# Side-chain substitutions in a nanobody directed at a BFN domain protein

The target is a BFN domain-containing protein from a Bacteroidales bacterium, possibly represented here by a single domain. The site lies across several β-strands and their adjoining loops, including the N-terminal segment. All structures and outcomes described here are predictions from a structural model, and none has been verified by experiment.

Target sequence: MDNKRVKIVKIEKSINDGLYNVFLQEEEGQRMLNIMIGDFEAKKMSMIIDKIVPPRPLTYDLFYNVLLGYDISIDEVIITKFFEGVYFANIVCSNNGQKKVFDARTSDAINMALKYNSPIFASEEILQDVGFLQQEETKDNFLVKEFTIIIEPSKQVQIKELEKLLEIAVEEEDYDSAADLRDRIEKLKQELDNKKDKE

Starting nanobody: QVQLQESGGGLVQPGGSLRLSCAASGSIDSNYSRGWYRQPPGKQREWVATITPNGGTTYADSVKGRFAISRDNAKNTVYLQMNDLKPEDTAVYYCNAYRYPRDSWGQGTQVTVSS

Here is the predicted structure of the unmutated complex.
């Protein structure tokens, strides 16, 4: 049967240290998937969703840049099955109309789909195997509502981290990075001040 | 049964324009990537353009700036606007609909660019 289009609806820290739960829901249905992923992948996923650009390219940014540099696109990502505790995914790539399908960890596939703004699908097989429904009794519960919980440091912590990177950029005379970092710091400070003004 | 049907091909002079259409039916929906390929006389089929479900477009270098792919999801139809046509654009043009693992092809429409 046809694969079902899904979207990320929540990312939350697991009670297991270093792990995160990513919840995806059918766009035209009620079934959900819970995919457990590592800390690095979850933090990057949250950054991509919030459109936060790191001052230096991380692994997914580098991979994205290399693919774009060779005119490779990602047409779709498919979460295919769950077998012996492991989620399987495919990345469907195109280069000059030639399509190739690559096996991937599901976290990596999702992150690359987010970078490319490509559709994410789940197979009917995996939805029937490990899919679940949101409880109707929890509709009034804030955890049932459609929203994304982003696992990110507070704005104050983000500013401190950007200020450290700014110091490094200035010390290395990387003035283009320094200018970008100053702009990002100012934006975050304004957002923080606007929140205080509303009180 | 035919699920993809091309139309709009024909004979045109160099520098002219044509618009190809590809109507889809059956189970081919808006979640498919849609594309155009062409097969010049005596050559292998080559890719021309793709439009993804999210609206992203890509083009072969030989047609960039001259061709435009678009889709109308309400009509389940994809278009290829071909401008500034050259003799090298002469080919049978095929539309494609792809949603892994499904890969569907139309029957083709002839485009001839000749004075």
């Amino acid at each position: 049967m046809d694969n079902k289009r899904v979207k990320i609806v929540k990312i939350e820290k697991s009670i297991n240290d270093g792990l995160y739960n990513v919840f995806l829901q059918e766009e035209e249905g009620q079934r959900m998937l819970n995919i457990m992923i590592g800390d690095f992948e979850a933090k990057k996923m949250s950054m991509i969703i919030d459109k936060i650009v790191p001052p230096r390219p991380l692994t997914y940014d580098l991979f994205y840049n290399v693919l774009l540099g060779y005119d490779i696109s990602i047409d779709e990502v498919i979460i295919t099955k769950f077998f012996e505790g492991v989620y399987f995914a495919n990345i469907v790539c195109s280069n000059n109309g030639q399509k190739k399908v690559f096996d991937a960890r599901t976290s990596d596939a999702i992150n690359m789909a987010l970078k490319y703004n490509s559709p994410i699908f789940a197979s009917e097989e995996i939805l029937q195997d490990v899919g679940f429904l949101q409880q109707e009794e929890t509709k009034d519960n804030f955890l049932v509502k459609e929203f994304t919980i982003i696992i990110e440091p507070s704005k104050q912590v983000q500013i401190k981290e950007l200020e450290k990177l700014l110091e490094i950029a200035v010390e290395e005379e990387d003035y283009d990075s320094a200018a970008d970092l100053r702009d990002r710091i100012e934006k975050l400070k304004q957002e923080l001040d606007n929140k205080k003004d509303k009180e | 049964q035919v699920q993809l049907q091309e139309s709009g091909g024909g004979l045109v002079q160099p520098g002219g324009s044509l618009r190809l259409s590809c109507a889809a039916s059956g189970s081919i929906d808006s979640n498919y990537s849609r594309g155009w390929y062409r097969q010049p006389p005596g050559k292998q089929r080559e890719w021309v353009a793709t439009i993804t479900p999210n609206g992203g477009t890509t083009y072969a270098d030989s047609v960039k700036g001259r061709f435009a792919i678009s889709r109308d999801n309400a009509k389940n139809t994809v278009y290829l606007q071909m401008n500034d046509l050259k003799p090298e654009d002469t080919a049978v043009y095929y539309c494609n609909a792809y949603r892994y693992p499904r890969d569907s092809w139309g029957q083709g429409t002839q485009v001839t660019v000749s004075s």

Numbering is sequential along each chain and follows no antibody scheme. The nanobody's CDR3 initially reaches the target's N-terminus and the strand residues around Val92, CDR1 meets target Phe121, and CDR2 approaches the loop around target Pro119. Framework residues Tyr37 and Trp47 rest against the target's Asn96–Gly97 loop. Each candidate is compared with the parent sequence, meaning the best design up to that point.

## 1. p.Pro53Leu + p.Arg99Met + p.Arg102Tyr

As a result of these three substitutions, predicted affinity decreases. In the parent, Pro53 lies against target Pro119, Arg99 hydrogen-bonds to the backbone of target Asn3, and Arg102 forms a salt bridge with target Asp2. The candidate has no reliable pose. Removing two positive charges near the target's N-terminus may contribute, but the individual effects cannot be separated.

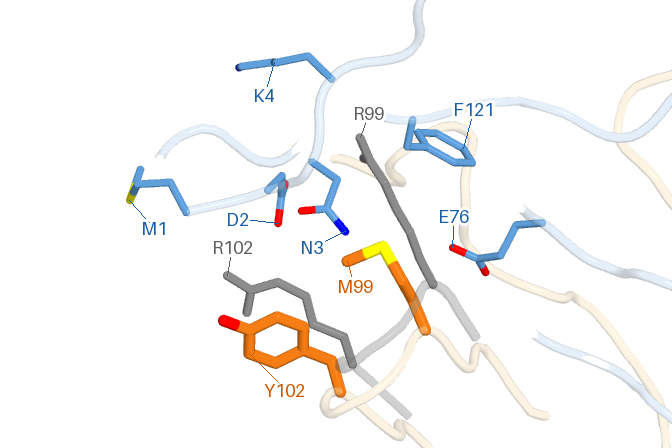
p.Arg99Met and p.Arg102Tyr overlaid on the parent pose near target Asp2, Asn3 and Phe121, with old side chains gray, new ones orange and target residues blue. Only one of the repeated predictions is pictured each time, with dashes for its possible hydrogen bonds; the discussion ignores those that don't recur across predictions.

## 2. p.Asn54Tyr + p.Tyr98Thr + p.Tyr100Ser

With this combination, the binder's modelled affinity falls. Asn54 originally hydrogen-bonds to target Arg5 and the Asn117 backbone, while the two tyrosines cover target Ile78, Val92, Lys99 and Val101. The model cannot place the candidate with confidence, perhaps because small polar side chains leave that largely nonpolar patch uncovered.

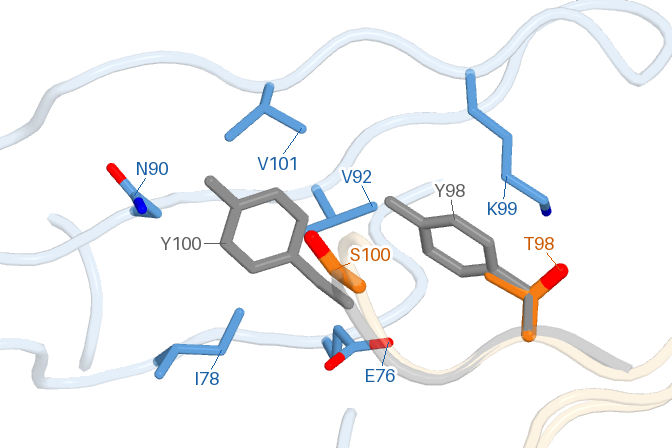
p.Tyr98Thr and p.Tyr100Ser overlaid on the parent pose beside target Ile78, Val92, Lys99 and Val101.

## 3. p.Arg99Ser

Computationally, the binder carrying p.Arg99Ser binds less well than the parent sequence, and its position becomes uncertain. Arginine both bonds to the backbone of target Asn3 and rests on target Phe121. Serine is probably too short to do either.

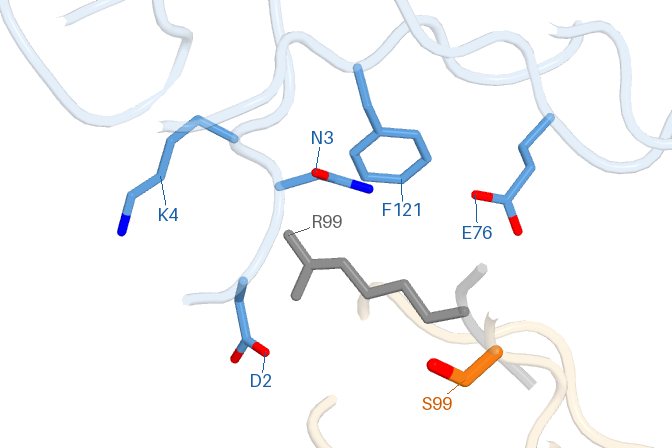
p.Arg99Ser overlaid on the parent pose near target Asn3, Glu76 and Phe121.

## 4. p.Tyr98Phe

As a result of p.Tyr98Phe, predicted affinity holds at about the same level. Phenylalanine keeps the tyrosine's packing against target Val92 and Lys99, and binder Asn54 adds a contact with target Asn117. The hydroxyl therefore appears dispensable. With no clear gain, the parent is retained.

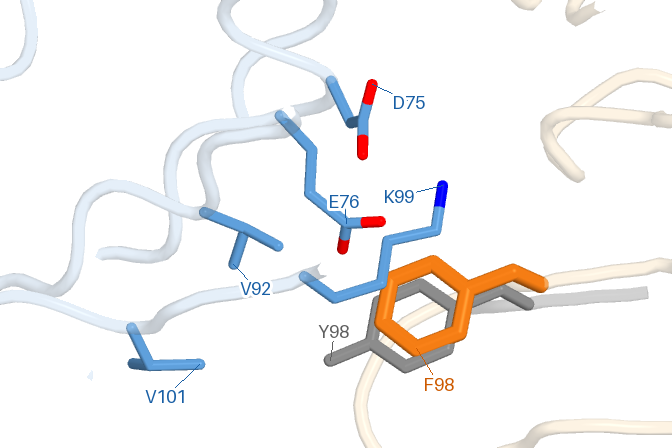
p.Tyr98Phe beside target Val92, Lys99 and Val101.

## 5. p.Asn31Asp + p.Asn54Asp + p.Arg99His

With these substitutions, expected affinity falls, and no dependable pose emerges. In the parent, Asn31 and Arg99 contact target Phe121, and Asn54 bonds to target Arg5 and the Asn117 backbone. Aspartate cannot donate a side-chain hydrogen bond as asparagine can, although losing Arg99 might alone account for the result.

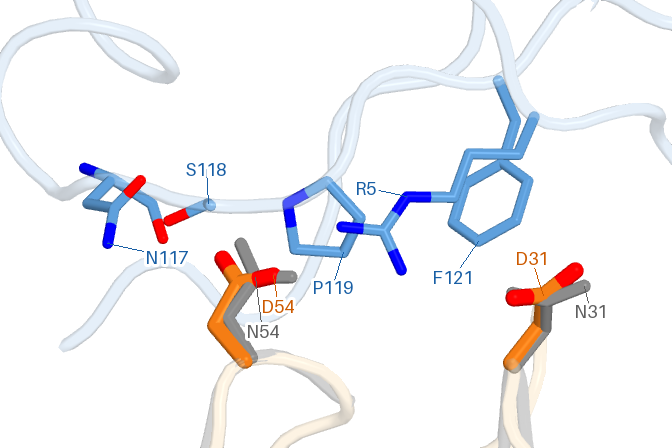
p.Asn31Asp and p.Asn54Asp overlaid on the parent pose near target Arg5, Asn117 and Phe121.

## 6. p.Tyr32Trp + p.Pro53Ile + p.Tyr98Leu

Computationally, this candidate binds less favorably than the parent. Tyr32 has no persistent target contact to lose, whereas Pro53 meets target Pro119 and Tyr98 meets target Val92 and Lys99. All three replacements are hydrophobic, so shape may be the difficulty, but without a trustworthy pose the cause remains open.

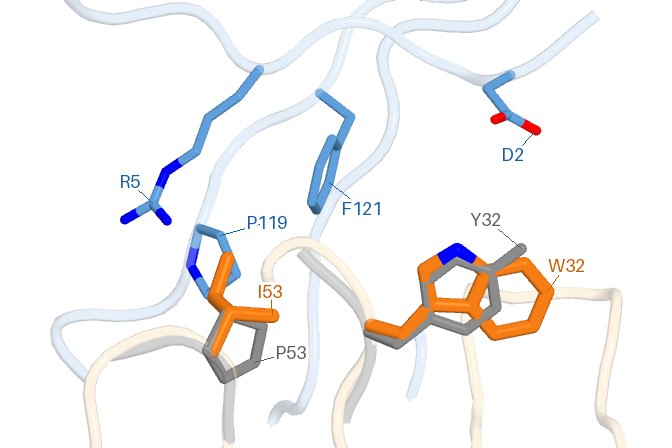
p.Tyr32Trp and p.Pro53Ile overlaid on the parent pose near target Arg5, Pro119 and Phe121.

## 7. p.Tyr98Arg

As a result of p.Tyr98Arg, modelled affinity decreases, and the binding arrangement is unresolved. The substitution replaces the ring lying on target Val92 and Lys99 with a flexible positive group. Since phenylalanine is tolerated, lost ring packing or repulsion from the lysine is a plausible explanation.

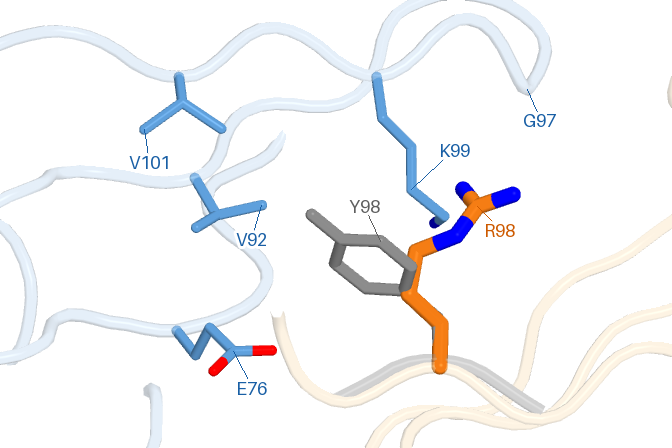
p.Tyr98Arg overlaid on the parent pose beside target Val92 and Lys99.

## 8. p.Ser33Arg + p.Arg99Val + p.Arg102Gln

With these three changes, predicted affinity falls. Ser33 only grazes target Asp75, and although an arginine might pair with that carboxylate, no credible pose supports this. The candidate also gives up the arginines that engage target Asp2, Asn3 and Phe121, which could mask any benefit.

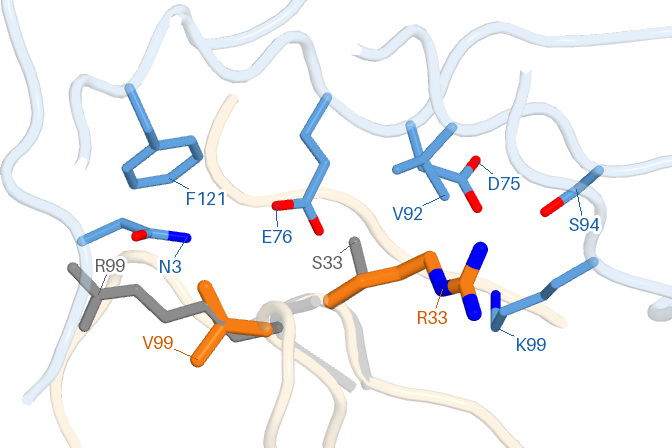
p.Ser33Arg and p.Arg99Val overlaid on the parent pose near target Asn3, Asp75 and Phe121.

## 9. p.Pro53Ser

Computationally, the binder carrying p.Pro53Ser binds far more favorably than the parent. Serine exchanges proline's packing on target Pro119 for a hydrogen bond to target Arg5, and the pose shifts. Binder Tyr37 and Trp47 leave target Gly97, the former for Asn96 and the latter for Asp71 and Ser73, while binder Asn54 loses its bond to the target Asn117 backbone. The gain may reflect this reseating as much as the new bond. This candidate becomes the parent sequence.

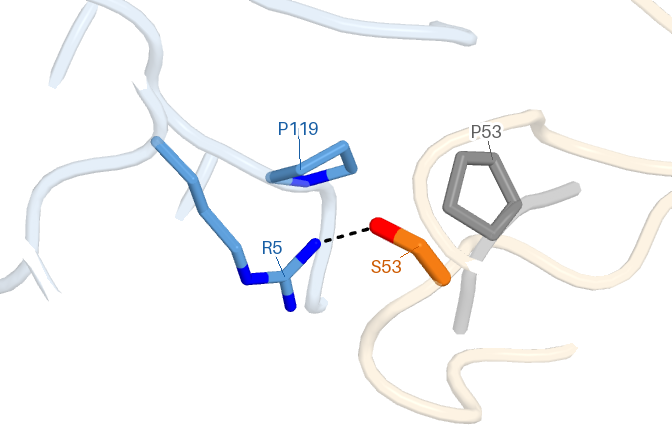
p.Pro53Ser beside target Arg5 and Pro119.

## 10. p.Gly56Pro

As a result of p.Gly56Pro, predicted affinity decreases sharply. Both residues merely brush target Tyr116 and Asn117, so the local contacts do not explain the loss. Elsewhere, binder Tyr37, Trp47 and Asn54 revert to their starting contacts. Proline's restricted backbone may prevent CDR2 from supporting the parent's arrangement.

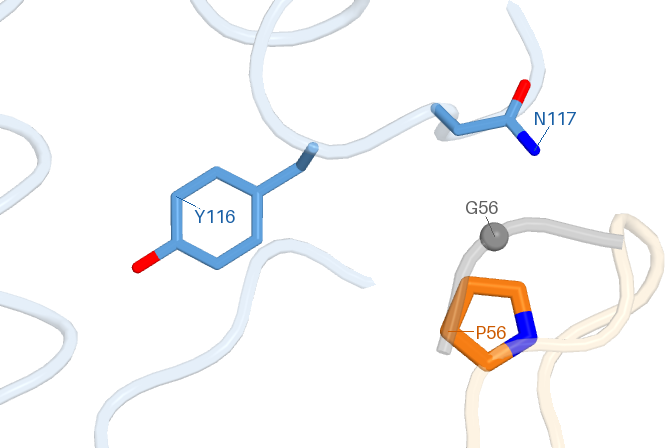
p.Gly56Pro beside target Tyr116 and Asn117.

## 11. p.Thr52Ile

With p.Thr52Ile, computed affinity falls. Threonine bonds to the backbone of target Asn117 and packs against Ser118 and Pro119, whereas isoleucine lies against target Asp75. The pose moves, returning the framework to target Gly97 and adding a bond from the binder's Tyr100 backbone to target Asn3. The likely cost is a lost hydrogen bond at position 52 and a nonpolar group placed beside a carboxylate.

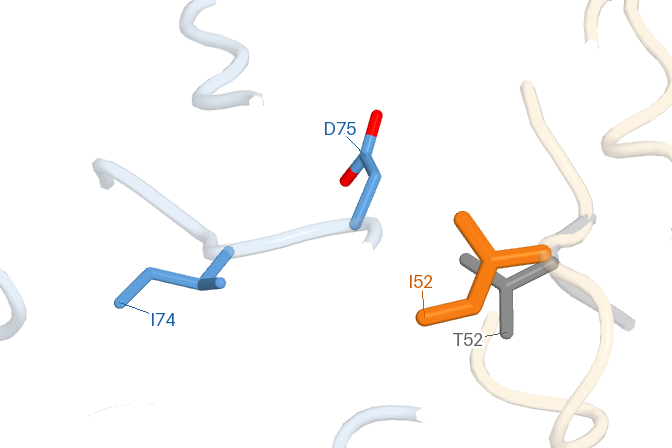
p.Thr52Ile near target Ile74 and Asp75, with the parent overlaid on the new pose.

## 12. p.Thr52His + p.Ser53Pro + p.Gly56Arg

Computationally, the binder carrying these three substitutions binds much better than the parent. His52 leaves threonine's partners in the target's Asn117–Pro119 loop, packs on target Ser73 and Asp75, and hydrogen-bonds to Asp75, which isoleucine cannot do. Arg56 replaces glycine's marginal contacts with a salt bridge to target Asp71 and a hydrogen bond to Ser73. The restored Pro53 gives up the bond to target Arg5 and rests on Asp75 and Pro119.

The pose shifts, with the framework again on target Gly97 and binder Asn54 bonded to the backbone of target Tyr116. Supplying hydrogen-bond donors to an acidic stretch is a plausible source of the gain, although this candidate cannot apportion credit. All three substitutions pass into the new parent sequence.

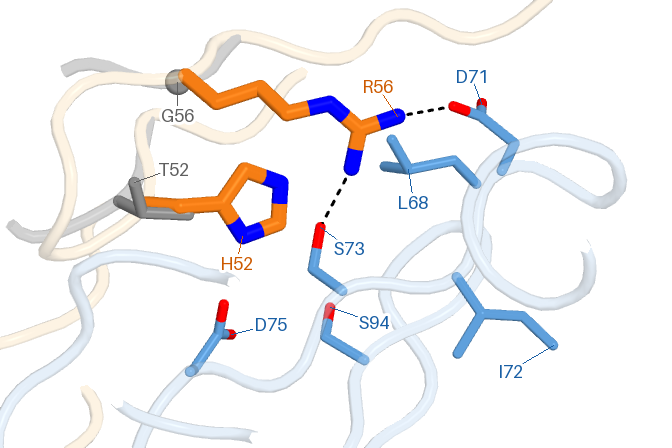
p.Thr52His and p.Gly56Arg near target Asp71, Ser73 and Asp75, with the parent overlaid on the new pose.

## 13. p.Asn31Ile + p.Arg56Leu + p.Arg99Glu

As a result of this combination, modelled affinity decreases greatly. Asn31, which in this parent bonds to target Arg5 and touches Phe121, becomes an isoleucine that only packs on Arg5 and Pro119. Leu56 loses the bonds to target Asp71 and Ser73. Glu99 loses the bond to target Asn3 and scarcely reaches Phe121 or the like-charged Glu76. Any of these polar losses could contribute.

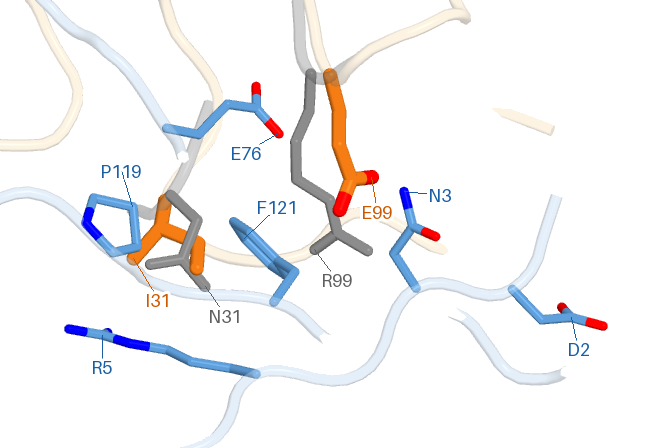
p.Asn31Ile and p.Arg99Glu near target Asn3, Arg5, Glu76 and Phe121.

## 14. p.Arg99Ile

With p.Arg99Ile, predicted affinity falls steeply. Isoleucine cannot bond to the backbone of target Asn3 and makes only glancing contact with Glu76 and Phe121. A new hydrogen bond from binder His52 to target Ser73 does not compensate. As with serine, the position seems to need arginine's reach and polar tip.

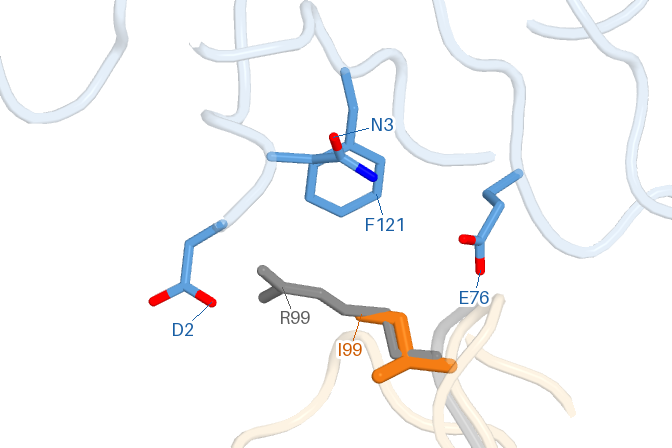
p.Arg99Ile near target Asn3, Glu76 and Phe121.

## 15. p.Asn54Thr + p.Arg56Phe + p.Tyr100His

Computationally, this candidate binds far less favorably than the parent and cannot be positioned reliably. It alters the Asn54 that bonds to target Tyr116, the Arg56 that pairs with target Asp71, and the Tyr100 that covers target Ile78, Val92 and Val101. Both CDR2 and CDR3 may be compromised, and no single substitution can be blamed.

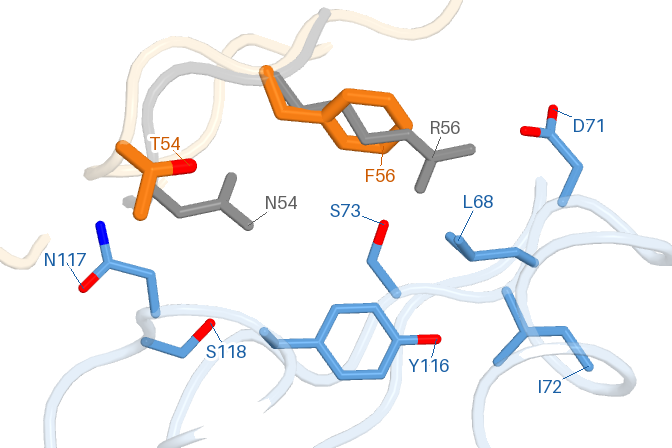
p.Asn54Thr and p.Arg56Phe overlaid on the parent pose near target Asp71, Ser73 and Tyr116.

## 16. p.Arg56Ser

As a result of p.Arg56Ser, expected affinity decreases by a wide margin. Serine makes no lasting target contact, so the salt bridge to target Asp71 and the hydrogen bond to Ser73 both disappear. This single change isolates Arg56 as a major contributor in the parent and suggests that polarity without length and charge is insufficient.

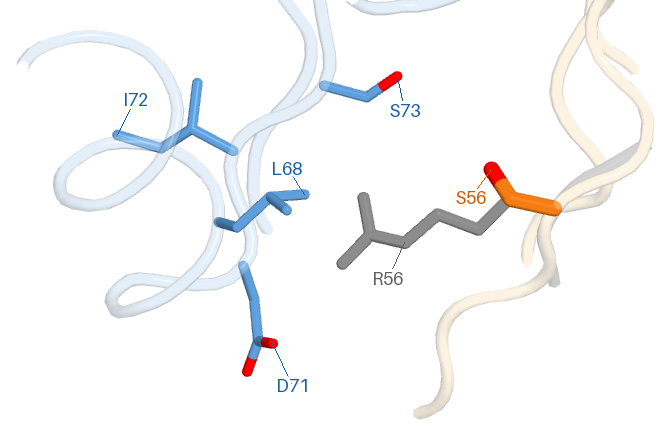
p.Arg56Ser beside target Asp71 and Ser73.

## 17. p.Pro53His

With p.Pro53His, modelled affinity falls heavily. Histidine keeps proline's contacts with target Asp75 and Pro119, adds Ser118, and bonds to the Asp75 backbone. Binder Tyr98 also gains contact with target Val92. These additions do not account for the outcome. Binder His52, however, no longer packs on target Asp75, so the larger residue may crowd its neighbor or alter the loop.

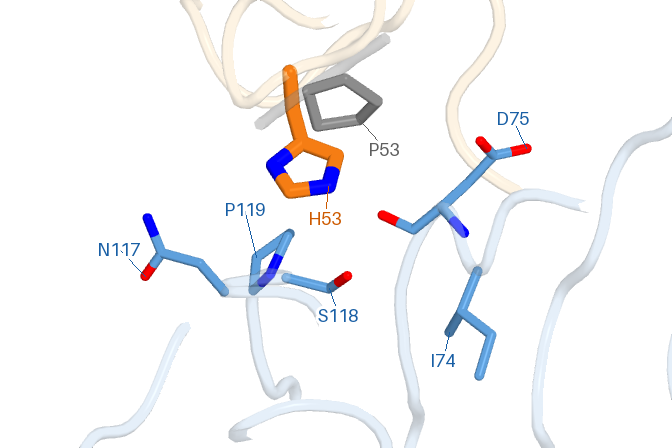
p.Pro53His beside target Asp75, Ser118 and Pro119.

## 18. p.Pro53His + p.Tyr98Pro + p.Tyr100Arg

Computationally, the binder carrying these substitutions binds much more weakly than the parent, and its pose is undetermined. His53, which replaces the proline on target Asp75 and Pro119, is already unfavorable alone. Pro98 removes the ring on target Lys99, and Arg100 introduces a charge where tyrosine covers target Ile78, Val92 and Val101. Either could add to the loss.

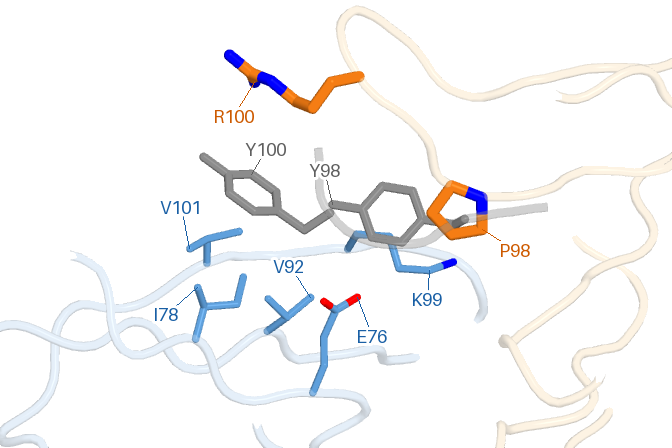
p.Tyr98Pro and p.Tyr100Arg overlaid on the parent pose near target Ile78, Val92, Lys99 and Val101.

## The resulting design and the requirements of the site

The best design overall is candidate 12, which has a confidently modelled interface and is predicted to bind far better than the starting nanobody. Because position 53 returns to proline, its net change is p.Thr52His + p.Gly56Arg.

Final sequence: QVQLQESGGGLVQPGGSLRLSCAASGSIDSNYSRGWYRQPPGKQREWVATIHPNGRTTYADSVKGRFAISRDNAKNTVYLQMNDLKPEDTAVYYCNAYRYPRDSWGQGTQVTVSS

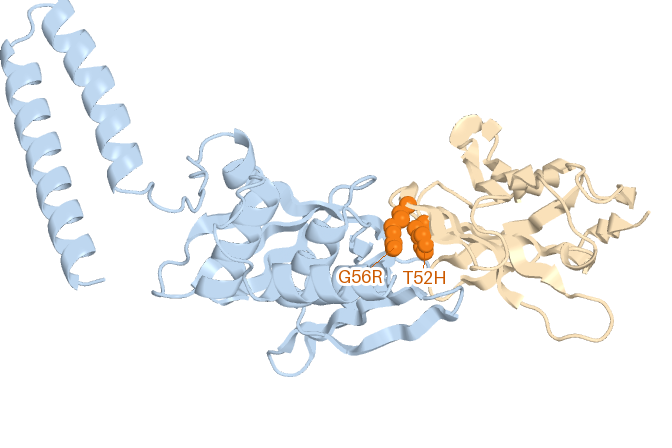
The final complex, with the target pale blue, the binder pale orange and the side chains that differ from the start as orange spheres.

The predictions favor long, positive side chains at two binder positions, each supported by single substitutions. Arg56 pairs with target Asp71 and bonds to Ser73, while Arg99 links the target's Asn3 backbone and Phe121. They also favor His52 as a hydrogen-bond donor to target Asp75, although it is never tested alone. Position 53 appears to suit a compact residue, serine alongside Thr52 and Gly56 or proline alongside His52 and Arg56. Position 98 accepts either tyrosine or phenylalanine beside target Lys99.

The rest of the modelled interface is less directly tested. Binder Tyr100 covers target Ile78, Val92 and Val101, with backbone bonds to Asn3 and Glu76. Binder Asn31, Asn54 and Arg102 supply polar partners for target Arg5, the Tyr116 backbone and Asp2, respectively, and the framework's Tyr37 and Trp47 hold the target's Asn96–Gly97 loop.

The predictions disfavor shortening or neutralizing Arg56 or Arg99, a positive charge at position 98, isoleucine at 52, histidine at 53 and proline at 56. At this site, matching the target's charges and hydrogen-bonding groups while keeping its nonpolar patch covered appears to matter more than simply adding contacts.